# Fitting an antibody to a pyridoxamine 5'-phosphate oxidase domain protein

The surface this antibody Fv covers joins a largely nonpolar turn to a helical stretch rich in arginine. It belongs to a pyridoxamine 5'-phosphate oxidase N-terminal domain-containing protein from Nitrososphaerota. All structures and binding effects described here are computed, not measured.

Target: MVFLNQIDDEIVHLIAKEGNVVVVATIDALGMPNISPRYVMAVLGDKIVFADAYRNKTFTNIRRWPKVTAAVVDRVNRGGFQLKGDAEEVTDPELISECTKKLKELKFDSGPVSVWALIVKEIYSIKPSESSKLPLFSVYS

Starting antibody: VH: QITLKESGPTLVKPTQTLTLTCTVSGFVLERAAENWIRQPPGKALEWLGVILLFGLVVYNAAFMSRLTITKDNSKNQVVLTMNNMDPVDTATYYCARLAEINDYAYMDYWGQGTLVTVSS VL: DIQMTQSPSSLSASVGDRVTITCKASQDELIEVAWYQQKPGKAPKLLIYDTSKRYTGVPDRFSGSGYGTDFTFTISSLQPEDIATYFCQQLLFYPYTFGQGTKLEIK

In silico complex, binder last:
């Protein structure tokens, strides 16, 4: 089993270029996919950190079933990435404080209901090609 | 008209395998999630598991070593298999449809139930 | 696992009485509960969803309330056909869990 040390700088730079927004996919109680955009609060090693300002369907879905995919799309170059893994709740008070500050800067009127860290297990290129059917990285190799 | 009906009633001997079929009507099984629940005589309901829209199954950990839930969308059937039955497994078994109301899930339609007796 | 604890386990009341049943969650993560009626020899029937909303066709005498871990189910004026066992349920977390039930009898 191979562990991801850190998310590639190319991906981090694309996220920043696209306004620090990823699209987060979760599964509802019936097993149907749900999609919602989220601001990336931090990228820490193998983790994407995002927060929920309000209790919502994404919050409920992750608590029931922590499998998550985050995607960033580069429409200019017809590319992007999918980052797949497991979400866990962040309990570090300093990281929560930083997320709270960032939510206020983004004009949300309440602190986070929760802060999530997506622990990335697989990375795929979105760009259409034969090689995009294989992961760029997988812990499952 | 939405209906669910469990097969049976069933008598099994200890150590045998139980197989129950839930036949549904009035909705598209392919777009639904279905639960199995049991109720021992005079006792509380116990959730056994759910099969979701695309075939992912979530089992109650207390039973998961003995349970298999499958579905056949073309036959409108959900099947419960439970291995190594014991007299304590004597209960009425229900299938129930999972519905989403206001972004929360609830069991809106239940079968009438089927008695499973495990006699030594 | 989230345990749902109901009380009382049984009660006896007269026609016309106000009946109250409570349900307590083991963790302060449950915002919404469902309530079911199970008549003798029959499957459960959904009465209340989303803590306080009556399901389609449910008479006005049935109501629910609550927040946090404490939930209440009320029958405002008991009718003879209300003889049943009543259950609460949570569906926020796997495994889905039910209260132990409250058996309601008419004097």
């Amino acid at each position: 089993m191979v562990f991801l040390n850190q998310i590639d700088d190319e991906i981090v730079h694309l996220i920043a270029k696209e306004g620090n927004v990823v699209v987060v996919a979760t599964i509802d109680a019936l097993g149907m996919p749900n999609i919602s955009p989220r601001y990336v609060m931090a990228v820490l090693g193998d983790k994407i950190v995002f927060a929920d300002a309000y209790r919502n369907k994404t919050f409920t879905n992750i608590r029931r079933w922590p499998k998550v995919t985050a995607a960033v799309v580069d429409r200019v170059n017809r590319g992007g990435f999918q980052l797949k893994g497991d979400a866990e709740e962040v309990t570090d008070p300093e990281l929560i404080s930083e997320c709270t500050k960032k939510l206020k800067e983004l004009k949300f009127d309440s602190g986070p209901v929760s802060v999530w860290a997506l622990i990335v297990k697989e990375i795929y290129s979105i760009k259409p090609s034969e090689s995009s059917k294989l992961p760029l990285f997988s812990v499952y190799s | 008209q939405i209906t669910l009906k469990e097969s049976g009633p069933t008598l099994v001997k200890p150590t045998q395998t139980l197989t129950l079929t839930c036949t549904v009507s009035g909705f598209v099984l392919e777009r639904a999630a279905e639960n199995w629940i049991r109720q021992p005589p005079g006792k509380a309901l116990e959730w056994l598991g759910v099969i979701l829209l695309f075939g992912l199954v979530v089992y109650n950990a207390a039973f998961m070593s003995r349970l298999t839930i499958t579905k056949d969308n073309s036959k409108n059937q959900v099947v419960l298999t439970m291995n190594n039955m014991d007299p304590v497994d004597t209960a009425t078994y229900y299938c129930a449809r999972l519905a989403e109301i206001n972004d929360y899930a609830y069991m809106d339609y239940w079968g009438q139930g089927t008695l499973v007796t495990v006699s030594s | 696992d989230i345990q749902m604890t109901q009380s009382p386990s049984s009660l006896s009341a007269s026609v016309g009485d106000r009946v109250t049943i409570t349900c307590k969650a083991s963790q302060d993560e449950l915002i919404e509960v469902a309530w079911y009626q199970q008549k003798p020899g029959k499957a459960p029937k959904l009465l209340i969803y989303d803590t306080s909303k009556r399901y389609t066709g449910v008479p006005d005498r049935f109501s629910g309330s609550g927040y946090g871990t404490d939930f209440t189910f009320t029958i405002s004026s008991l009718q003879p056909e209300d003889i049943a066992t009543y259950f609460c349920q949570q569906l926020l977390f796997y495994p889905y869990t039910f209260g132990q039930g409250t058996k309601l009898e008419i004097k």

Antibody residues carry H: (heavy) or L: (light) and are numbered sequentially along each chain; target residues have no prefix. Each candidate is built from and compared with the reference, the best design so far.

## CDR-H2 and the third loops

With H:L53A, H:Y104H and L:L92A introduced, predicted affinity rises. H:A53 keeps its backbone hydrogen bond to L30 but stops packing against L30 and M32, and H:H104 loses the tyrosine's hold on R55. Meanwhile, the smaller L:A92 settles against R63, L:L30 gains a backbone hydrogen bond to R63, and L:Y96 meets R64. These light-chain gains may outweigh the losses. All three mutations enter the reference.

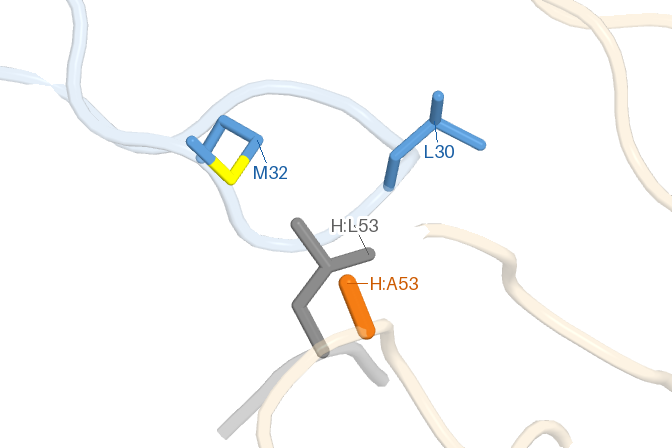
H:L53A beside L30 and M32, with the old side chain gray, the new one orange and target residues blue. Only one of the repeated predictions is pictured each time, with dashes for its possible hydrogen bonds; the text follows the consensus of the predictions, so the two can differ.

Versus the reference, H:V28P, H:V58F and L:Y96F are predicted to bind worse. Without its hydroxyl, L:F96 only grazes R64, a possible cause. H:F58 rests on W65 as valine did, and H:28 stays outside the interface.

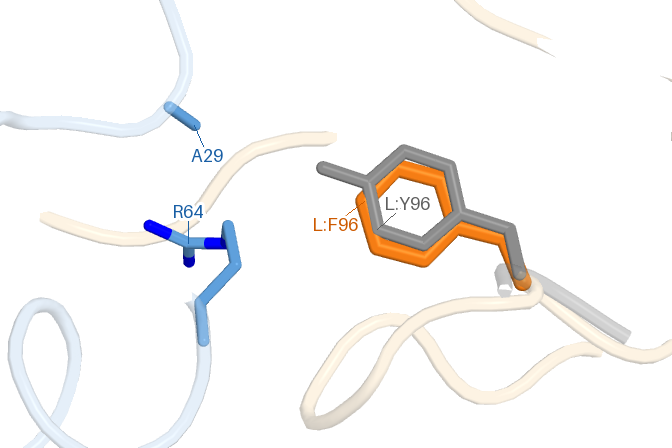
L:Y96F with A29 and R64.

When H:A53L, L:L30S and L:F93E are applied, modelled binding is about unchanged, so the reference stays. H:L53 recovers its packing on L30 and M32, and L:E93 pairs its charge with R63. Perhaps offsetting this, L:S30 bonds to R55 but no longer to R63, and the salt bridge between L:E32 and R55 disappears.

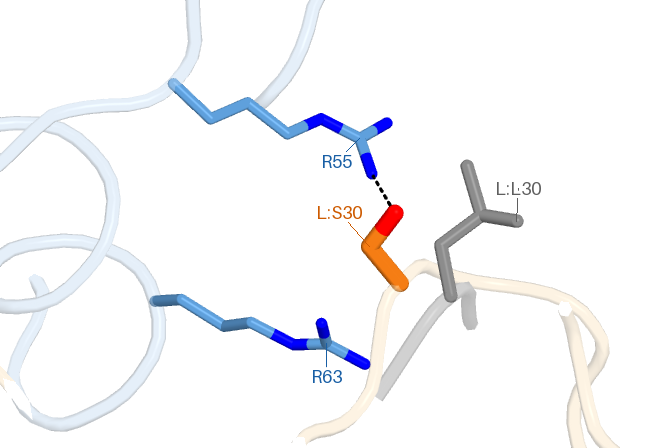
L:L30S with R55 and R63.

With H:V57A, L:E32I and L:A92L, computed affinity falls. Isoleucine cannot replace the salt bridges from L:E32 to R55 and R63. Added packing of L:L92 on T60 and a bridge from L:E29 to R63 apparently fail to compensate. H:57 makes no lasting contact either way.

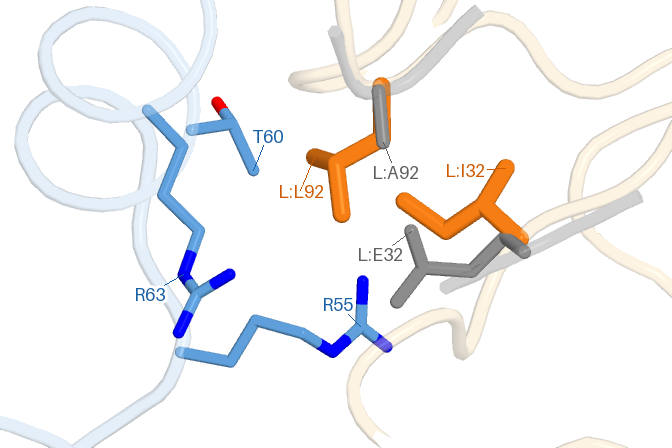
L:A92L and L:E32I with R55, T60 and R63.

Against the reference, H:L52F, H:E100D and L:F93H are expected to bind far worse. Beforehand, H:L52 lies against L30 and G31, H:E100 pairs with K57, and L:F93 rests on R63. The candidate cannot be placed reliably on the target, so no new contacts explain the drop.

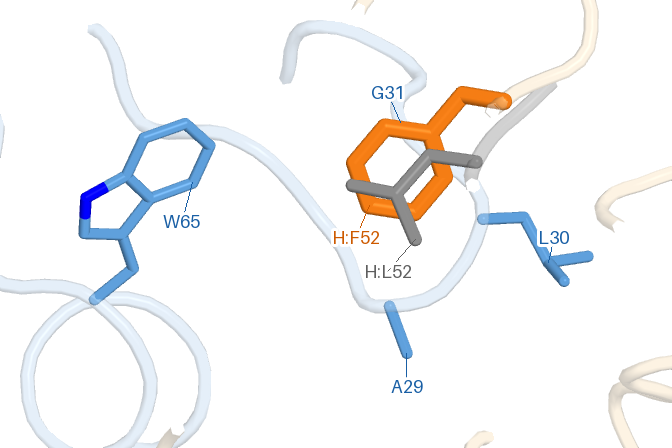
H:L52F with A29, L30, G31 and W65.

## Around R64 and W65

When H:V58F, L:F93R and L:Y94G are applied, binding is predicted to strengthen. L:G94 trades the tyrosine's packing on R64 and W65 for a backbone-to-backbone hydrogen bond with R64. H:F58 reaches I27 and K67 as well as W65, which it did not do earlier, so removing the tyrosine may permit a closer fit. L:R93 stays against R63 despite their like charges and forms a salt bridge with E89. This candidate becomes the reference.

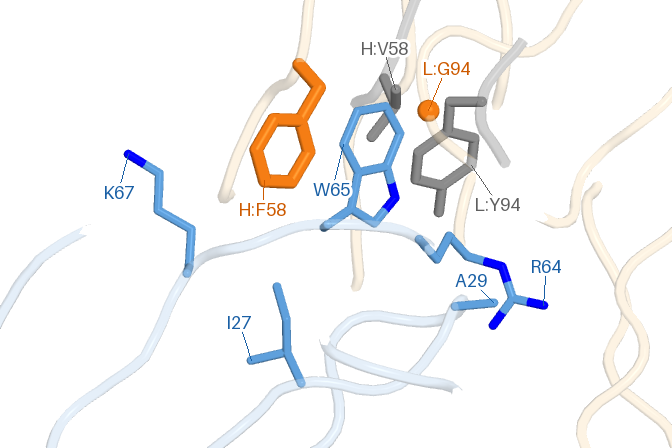
L:Y94G and H:V58F with I27, R64, W65 and K67.

With H:L52V, L:D28G and L:G94L, predicted affinity drops. H:V52 still touches L30 and G31, so the cost probably lies elsewhere: L:G28 gives up a salt bridge to R63, L:L94 loses the backbone bond to R64, and H:F58 leaves I27 and K67.

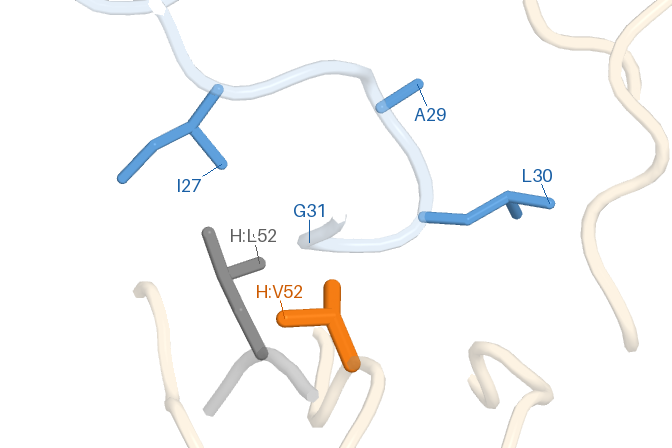
H:L52V with I27, A29, L30 and G31.

H:F58Y, H:L98V and L:D28E are modelled to bind about as well as the reference, which is retained. H:Y58 keeps W65 but exchanges I27 and K67 for P66, while H:L56 picks up K67. H:V98 draws back from A29 and L30, and L:E28 loses the R63 bridge. The contacts do not show why these losses cost so little.

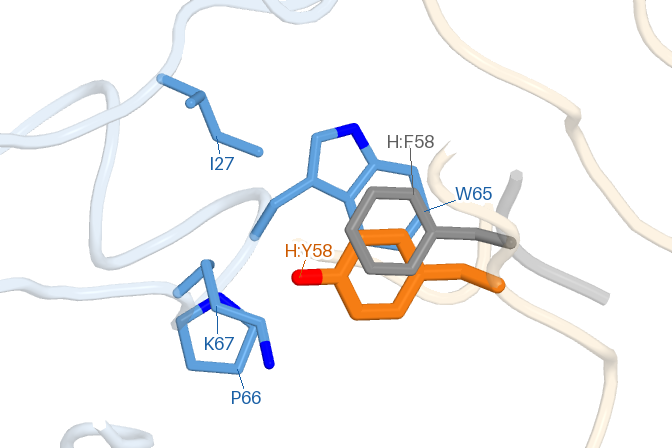
H:F58Y with I27, W65, P66 and K67.

When H:R31N and H:F58I are applied, binding is expected to weaken. H:R31 only brushed L30, so losing that touch probably matters less than losing the broad aromatic ring: H:I58 reaches W65 alone.

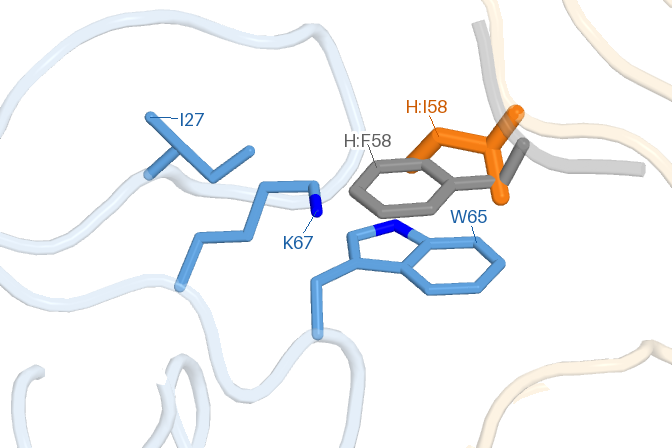
H:F58I with I27, W65 and K67.

## The L30 turn and CDR-L1

With H:A53I and L:E32Y introduced, computed affinity rises. H:I53 keeps the backbone bond to L30 and adds packing across L30, G31 and M32, a plausible gain for a branched hydrocarbon on a nonpolar turn. L:Y32 just skims R64, replacing a glutamate that by now has no steady partner. Both mutations carry forward.

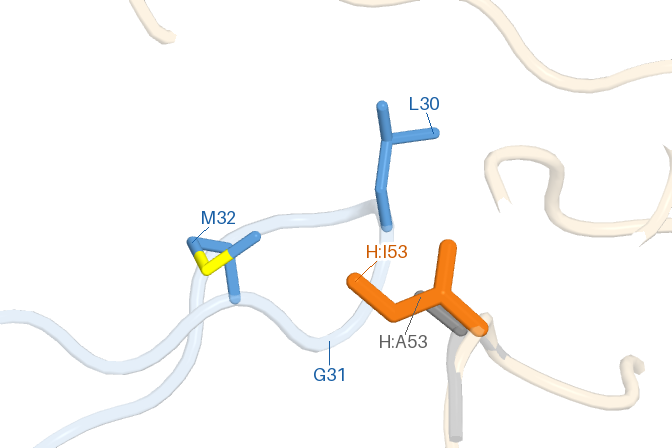
H:A53I with L30, G31 and M32.

Versus this new reference, H:F58Y, L:L30Y and L:L91D are predicted to bind worse. L:Y30 keeps R55 and F59 but loses the leucine's packing and backbone bond with R63. L:D91 gains a salt bridge to R64, which may not repay stripping water from its charge. H:Y58 shifts toward P66, as it did in a neutral candidate, so suspicion falls on the light chain.

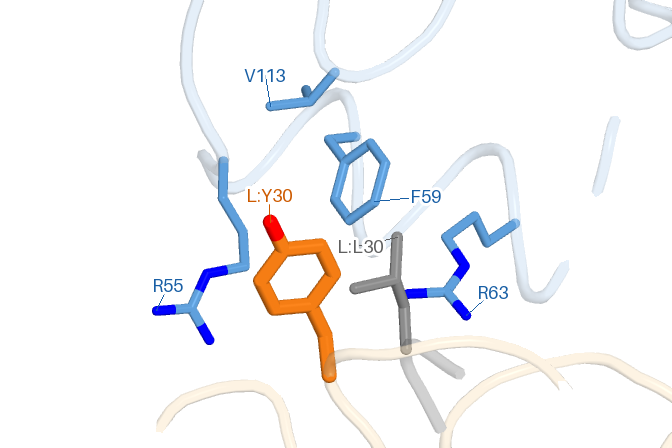
L:L30Y with R55, F59, R63 and V113.

## CDR-H2, CDR-H3 and CDR-L3

When H:V50M and H:F58V are applied, modelled binding weakens sharply. The longer H:M50 packs against W65, but H:V58 lets go of I27 and K67. Extra contact with W65 seems a poor substitute for the ring.

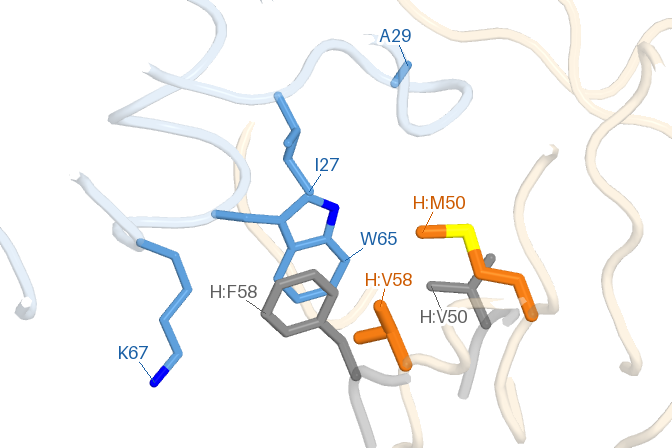
H:F58V and H:V50M with I27, A29, W65 and K67.

With L:I31P, L:R93F and L:G94P, predicted affinity falls steeply. L:F93 cannot form the E89 salt bridge. L:P94, rigid and lacking an amide hydrogen, loses the backbone bond to R64. H:F58 again leaves I27 and K67, consistent with a side chain at L:94 obstructing the fit. L:31 remains marginal to R63.

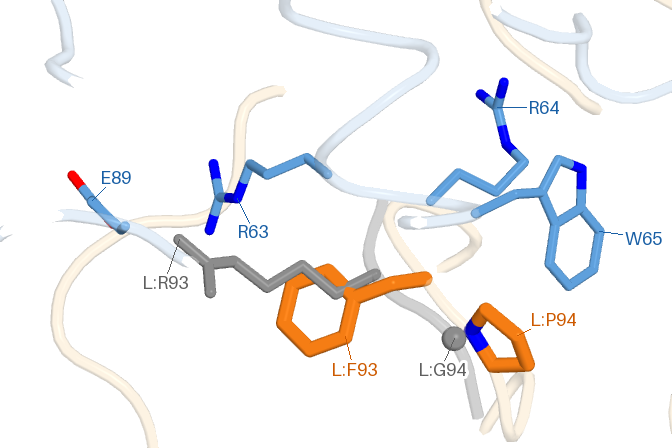
L:R93F and L:G94P with R63, R64, W65 and E89.

Compared with the reference, H:R31N, H:F58I and H:E100A are expected to bind far worse. Although H:E100 sits near the acidic D28, it bonds to the A29 backbone and pairs with R64; alanine merely touches L30. H:I58 loses I27, and H:31 makes no contact. The first two mutations cost less in an earlier reference, suggesting that removing the glutamate adds to the damage.

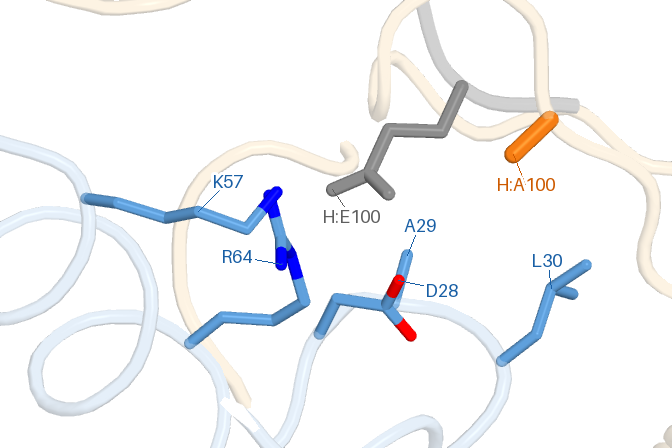
H:E100A with D28, A29, L30, K57 and R64.

When L:Y32H, L:L91Y and L:Y96W are applied, computed binding weakens greatly. L:W96 still lies against R64 and W65 but loses the tyrosine's hydrogen bond to W65. L:Y91 hardly reaches R64, and L:H32 drifts out of contact. H:E100 also loses A29 and R64, perhaps because the bulkier rings disturb its surroundings.

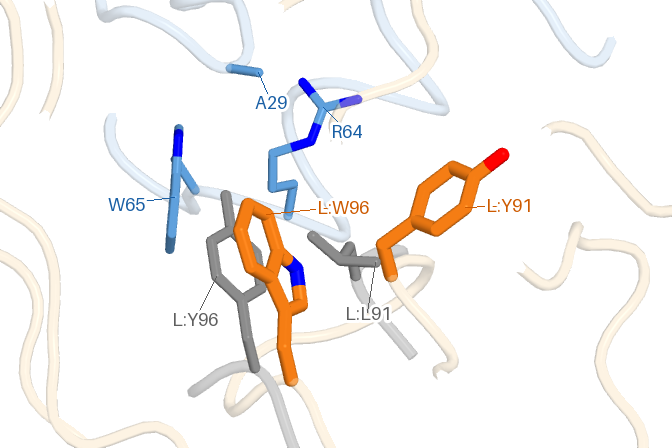
L:Y96W and L:L91Y with A29, R64 and W65.

## The whole interface

The best design is the reference established by H:A53I and L:E32Y. It is predicted to bind far better than the start, with a confidently modelled interface, and carries H:L53I, H:V58F, H:Y104H, L:E32Y, L:L92A, L:F93R and L:Y94G.

Final antibody: VH: QITLKESGPTLVKPTQTLTLTCTVSGFVLERAAENWIRQPPGKALEWLGVILIFGLVFYNAAFMSRLTITKDNSKNQVVLTMNNMDPVDTATYYCARLAEINDHAYMDYWGQGTLVTVSS VL: DIQMTQSPSSLSASVGDRVTITCKASQDELIYVAWYQQKPGKAPKLLIYDTSKRYTGVPDRFSGSGYGTDFTFTISSLQPEDIATYFCQQLARGPYTFGQGTKLEIK

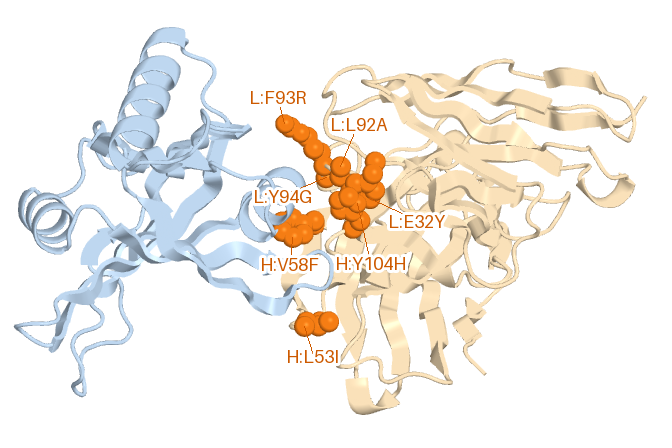
The final complex, with the target pale blue, the antibody pale orange and side chains that differ from the start as orange spheres.

Because the mutations come in groups, preferences at single positions are inferences. At the A29 to M32 turn, the predictions favor aliphatic side chains at H:52, H:53 and H:98, with a backbone bond from H:53 to L30. Beside W65, they favor an aromatic ring at H:58 together with glycine at L:94, and a hydrogen-bonding tyrosine at L:96.

Along the basic helix, they favor leucine at L:30 and acids placed to reach a partner: H:E100 for R64, H:D103 for K57 and, less decisively, L:D28 for R63. L:R93 supplies the opposite charge for E89. They disfavor aliphatic replacements for H:F58, a side chain at L:94, alanine at H:100, and larger rings at L:91 and L:96 together.